User: The target is an antitoxin Xre/MbcA/ParS-like toxin-binding domain-containing protein from Virgisporangium. How does this 70-residue minibinder sit on it?

Target: MTLLGEPGAATTEQPALTAVRDECVAALGTDLVAYLLGAGSVSDLRTWRMGEALATRAGELRLRAAHAVLSQFKDTEHARAWLRRPNADLDGQPPASALRVATTWRGVVPVIEAAELPT

Starting design: MSEEEERFLRISERLWEIQDGLFSFIVRFENRREELGGEGGEEEERILELLFRIFNMLEEILREMREARR

Folding the sequences together gives this model.
């Protein structure tokens, strides 16, 4: 809760959400980030382009979880592939798809934990 | 794992691959439309809306398949 759901800590210990977004876009590409944030309509896609997708708590949780996942990989191509591939530890869902539907910390934790497992 | 469960998982994996490709295409389609100044107008808008409808239907199918597992 404190790292992902606590906006008051962002100024001293937690990177700004726009910086997190920029790092995720650089590592994962705009298509995967738009997917992770839950874009499902033309309007959603255009809101993402204007930076408004980050206005929701769910969007913040998903993005910070993706950022945490990135820290588990030395190579961004491996992180991208892992996020897109069906995952047995997530009931056959791709990790990105599990993040896309998460609206609470409880929903993102299984993805973060799956990224920590040895390969 | 039963043969039926393996078949479900294999079908699910293929559907995830299709959904992934469709979403990437939608994003590229919108990017190209924006680069061209949006001059296609209403027809391209309708195509994007239809593509998203297909994407969302596929997402629903995948959700139902997961819920149907034994």
């Amino acid at each position: 809760m404190t790292l992902l759901g606590e906006p008051g800590a962002a100024t001293t210990e937690q990177p700004a959400l726009t910086a997190v977004r920029d790092e995720c876009v650089a590592a994962l590409g705009t298509d995967l980030v738009a997917y992770l944030l839950g874009a499902g309509s033309v309007s959603d896609l255009r809101t993402w382009r204007m930076g408004e997708a980050l206005a929701t708590r769910a969007g913040e949780l998903r993005l910070r979880a993706a950022h945490a996942v990135l820290s588990q990989f030395k190579d961004t191509e491996h992180a991208r592939a892992w996020l897109r591939r069906p995952n047995a530890d997530l009931d056959g869902q791709p990790p990105a798809s599990a993040l896309r539907v998460a609206t609470t910390w409880r929903g993102v934790v299984p993805v973060i934990e799956a990224a920590e497992l040895p390969t | 794992m039963s043969e039926e469960e393996e078949r479900f998982l294999r079908i699910s994996e293929r559907l995830w691959e299709i959904q992934d490709g469709l979403f990437s295409f939608i994003v590229r389609f919108e990017n190209r439309r924006e680069e061209l100044g949006g001059e296609g107008g209403e027809e391209e808008e309708r195509i994007l809306e239809l593509l998203f409808r297909i994407f969302n239907m596929l997402e629903e199918i995948l959700r139902e398949m997961r819920e149907a597992r034994r």

Advisor: It uses two helices. On the first, W16 rests on target P86, P94 and S97, F23 covers target A34, Y35 and A39, and D20 pairs with target R84. On the second, F52 lies against the target's G40 loop, and F55 and E59 meet target R100. All structures and binding changes here are computed predictions, not laboratory measurements.

User: Call the best design so far the parent. What do the binder mutations I26->E and F55->E do?

Advisor: I26 grazes target L45, while F55 packs against target Y35 and R100. The mutant ranks far lower, with no reliable pose. Placing carboxylates in largely nonpolar surroundings is probably costly.

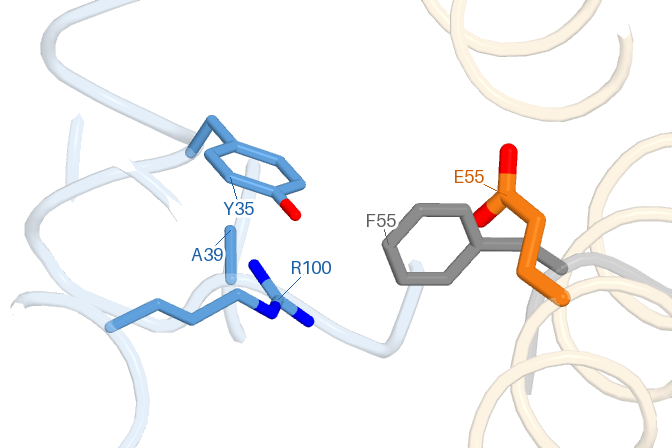
F55->E overlaid on the parent's pose near target Y35, A39 and R100, with the old side chain gray, the new orange and target residues blue. The close-ups each come from a single predicted structure, whose polar contacts are dashed; a bond that most other predictions lack is treated as absent in the text.

User: What about F23->H with E49->Q?

Advisor: F23 sits on target A34, Y35 and A39; E49 only brushes target V42. The pair is predicted to be severely damaging, and no convincing complex emerges. Histidine may be too small and polar for that hydrophobic patch.

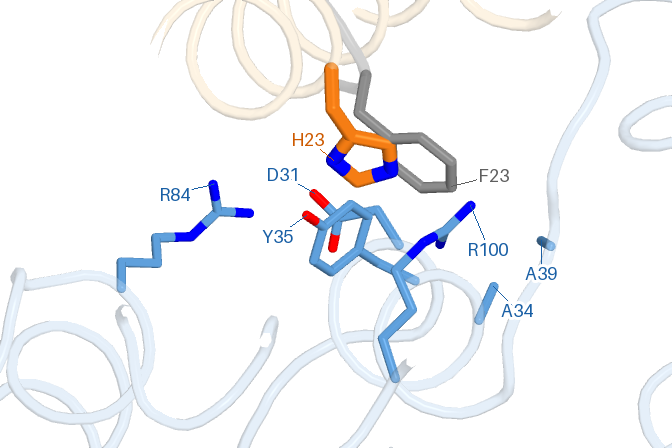
F23->H beside target A34, Y35 and A39.

User: And Q19->Y with I26->F?

Advisor: Q19 hydrogen-bonds to target Y35, and I26 just reaches target L45. These mutations are predicted to diminish binding sharply. The placement becomes uncertain, so crowding by the rings or a lost hydrogen bond are only guesses.

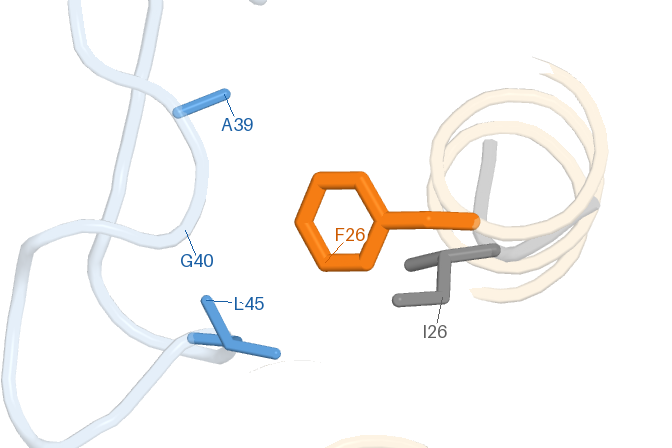
I26->F near target A39, G40 and L45.

User: How do Q19->R and S24->T fare?

Advisor: Both original residues make hydrogen bonds, Q19 to target Y35 and S24 to target D31. This mutant ranks much lower and lacks a dependable pose. Target R84 and R100 might repel the arginine, or threonine's methyl might fit poorly.

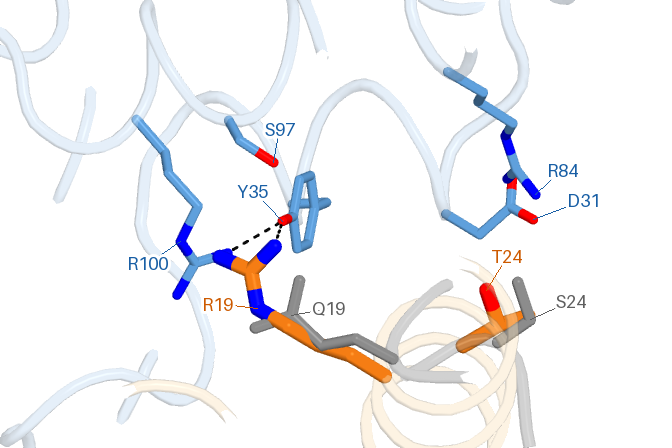
Q19->R and S24->T with target D31, Y35, R84 and R100.

User: What happens with S24->L and E49->D?

Advisor: S24 bonds to target D31, while E49 skims target V42. The change is predicted to be strongly deleterious, leaving the binding mode unresolved. Leucine has no hydroxyl to offer the aspartate, which may contribute.

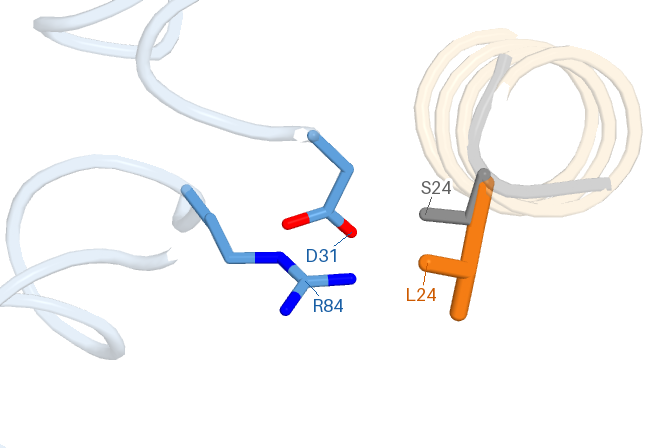
S24->L overlaid on the parent's pose, near target D31 and R84.

User: And F23->L with E30->Y?

Advisor: F23 spans target A34, Y35 and A39; E30 touches target L45 and forms a salt bridge with target R46. The mutant ranks lower. L23 keeps only target Y35, while Y30 lies against target V42, L45 and R49. Binder V27 gains target T30, and binder E59 trades packing on target R100 for a hydrogen bond to target Y35. These gains apparently cannot offset the reduced coverage and lost salt bridge.

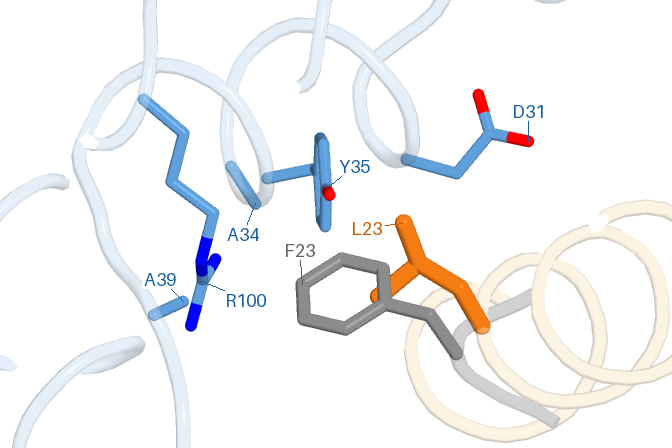
F23->L against target A34, Y35 and A39.

User: What about R33->H and E45->R?

Advisor: Both sit near target R46: R33 as a like charge, E45 as a salt-bridge partner. Together they are predicted to be highly damaging, with no trustworthy pose. Reversing the charge at 45 plausibly creates more repulsion than H33 relieves.

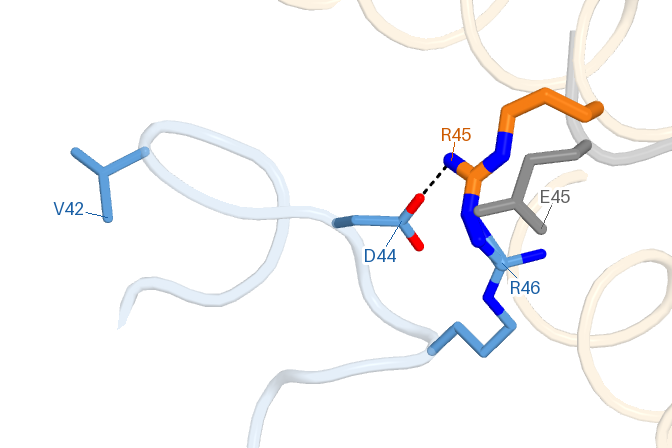
E45->R near target V42, D44 and R46.

User: How about E13->D and E30->D?

Advisor: E13 rests on target P86; E30 contacts target L45 and pairs with target R46. Shortening both is predicted to be beneficial, and this mutant becomes the parent. Both packing contacts persist, but D30 now pairs with target R49. The shorter acid may suit that arginine, though D13 could also contribute.

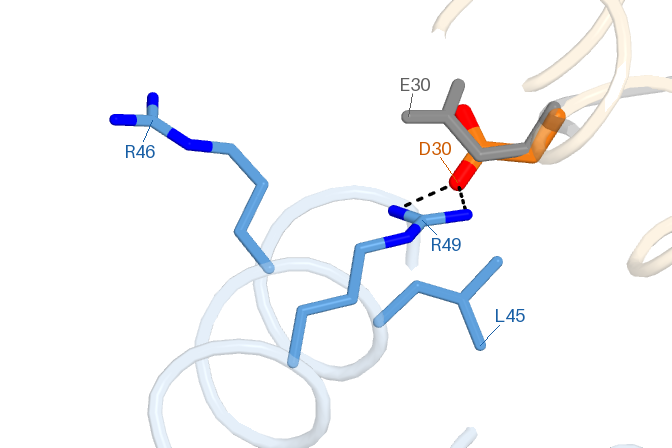
E30->D among target L45, R46 and R49.

User: On that parent, what do F23->L and F55->N do?

Advisor: Both rings touch target Y35, with F23 also on target A34 and A39, and F55 on target R100. The mutant ranks far lower and cannot be placed reliably. Removing both rings likely strips too much packing from around the tyrosine.

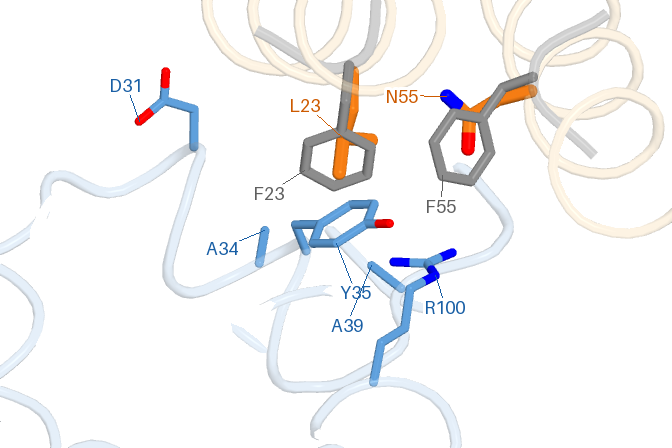
F23->L and F55->N around target A34, Y35, A39 and R100.

User: And F23->V with E45->A?

Advisor: F23 covers the target's Y35 patch, while E45 in this parent only grazes target V42. The pair is predicted to diminish binding greatly. No clear pose results; valine is probably too short to replace the ring.

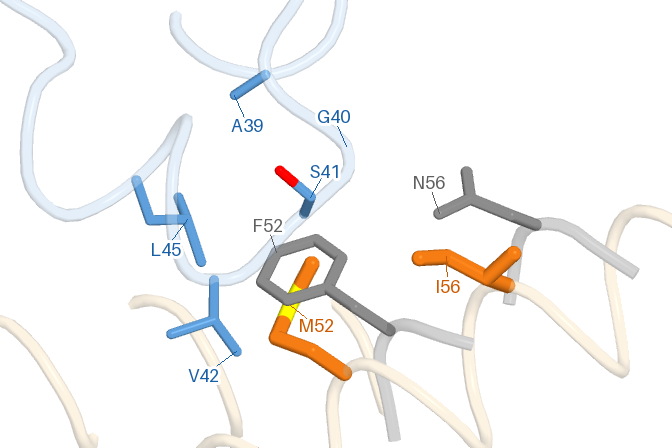
F23->V facing target A34, Y35 and A39.

User: What about W16->F and E34->N?

Advisor: W16 lies across target P86, Q93, P94 and S97, and E34 leans on target R49. This mutant ranks much lower. N34 keeps its contact, but F16 packs against target R84 instead. Also lost are binder D13's contact with target P86, Q19's hydrogen bond to target Y35 and R69's salt bridge with target D91. The broad indole may anchor this end of the interface on the prolines.

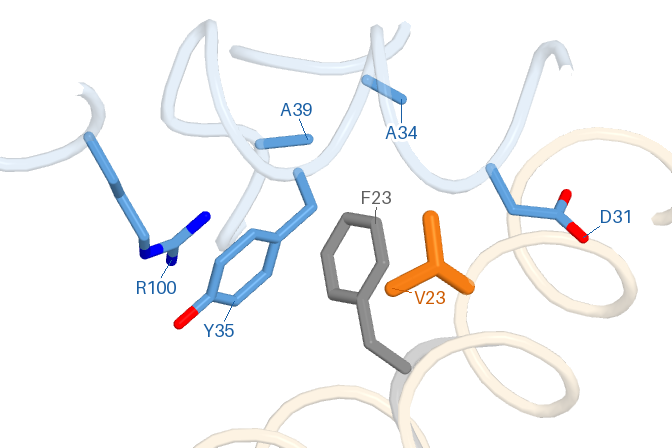
W16->F with target R84, P86, Q93, P94 and S97.

User: How do F23->W and V27->F fare?

Advisor: F23 contacts target A34, Y35 and A39, and V27 touches target D31. The pair is predicted to boost binding and is carried into the new parent. W23 retains that packing and adds a hydrogen bond to the backbone of target D31, while F27 spreads over target T30, D31, A34 and L45. Binder Q19 and S24 lose their hydrogen bonds, but wider aromatic coverage and the new bond seem to outweigh that.

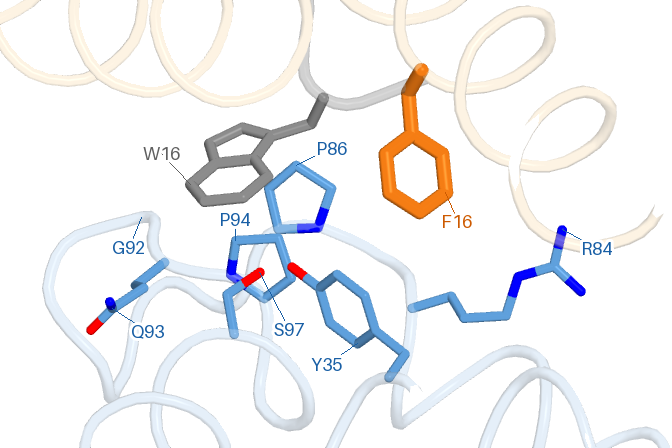
W16->F, for comparison as the reverse ring swap, near target P86 and P94.



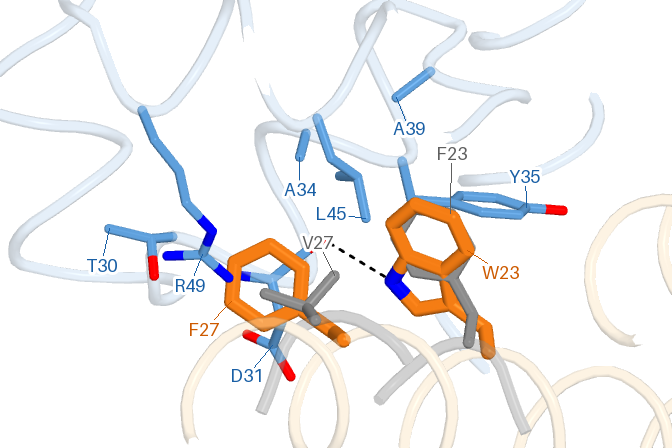
F23->W and V27->F with target T30, D31, A34, Y35 and L45.

User: What do D30->N and E34->Q do?

Advisor: D30 touches target L45 and pairs with target R49, which E34 also contacts. The change is predicted to be neutral, so the parent stays. N30 keeps target L45 without the salt bridge, and Q34 merely brushes target L45 and R46. Binder N31 loses its bond to target R49, and binder F27 and E59 stop packing on target A34 and R100, respectively. The contacts do not explain why these losses cost so little.

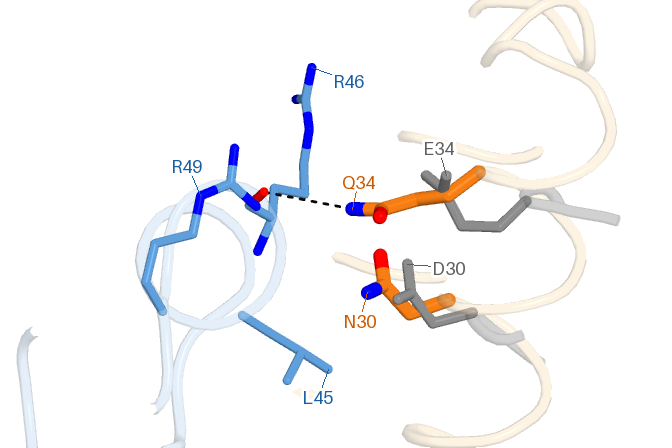
D30->N and E34->Q near target L45, R46 and R49.

User: And E34->W with F55->I?

Advisor: E34 rests against target R49, and F55 against target Y35 and R100. The combination is predicted to be very deleterious, with no credible pose. Branched isoleucine may fail to replace a flat ring, or tryptophan may crowd the edge.

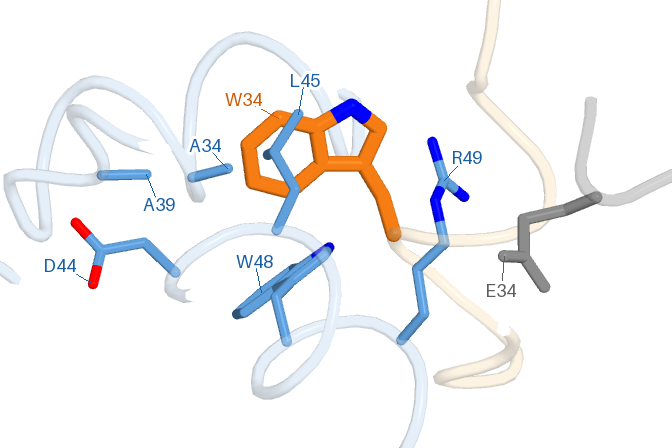
E34->W overlaid on the parent's pose, near target L45, W48 and R49.

User: What about N31->H with F55->W?

Advisor: N31 hydrogen-bonds to target R49, and F55 meets target Y35 and R100. The mutant ranks far lower, and its placement is uncertain. Tryptophan might be too bulky here, or histidine might miss the hydrogen bond.

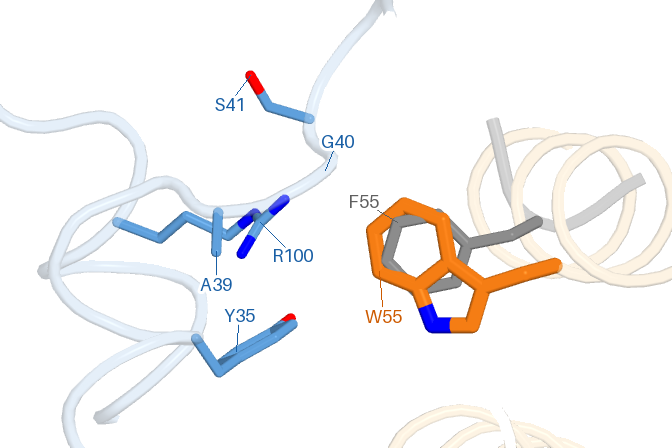
F55->W beside target Y35, G40 and R100.

User: Which design ranks highest overall?

Advisor: The one carrying E13->D, E30->D, F23->W and V27->F. It ranks far higher than the start, with a confidently predicted interface.

Final design: MSEEEERFLRISDRLWEIQDGLWSFIFRFDNRREELGGEGGEEEERILELLFRIFNMLEEILREMREARR

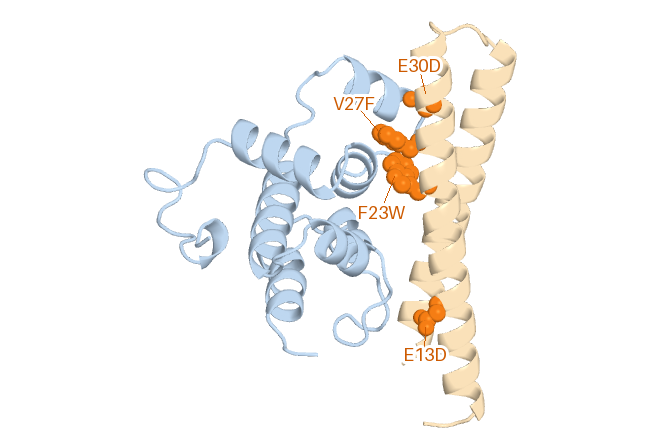
The final complex, with the target pale blue, the binder pale orange and side chains that differ from the start as orange spheres.

User: What does this target want from a binder?

Advisor: The predictions favor an aromatic face, although every mutation came paired, so individual roles are inferred. W16 covers target P86 and P94, W23 and F27 cover the target helix from T30 to Y35, and F55 meets target Y35 and R100.

Polar partners surround them: D20 for target R84, E59 for target R100 and R69 for target D91. Near target R49, acids at binder 30 and 34 appear optional, since amides are predicted to be tolerated.

The predictions argue against smaller residues at binder 16 or 23, replacing F55, leucine at 24 and arginine at 45.

They also favor keeping F52, which lies on target G40, S41, V42 and L45, and N56, which bonds to the backbone of target G40. A mutant with F52->M and N56->I, made on the D13/D30 parent, ranks far lower with no reliable pose, probably because it gives up both the ring and the hydrogen-bonding amide.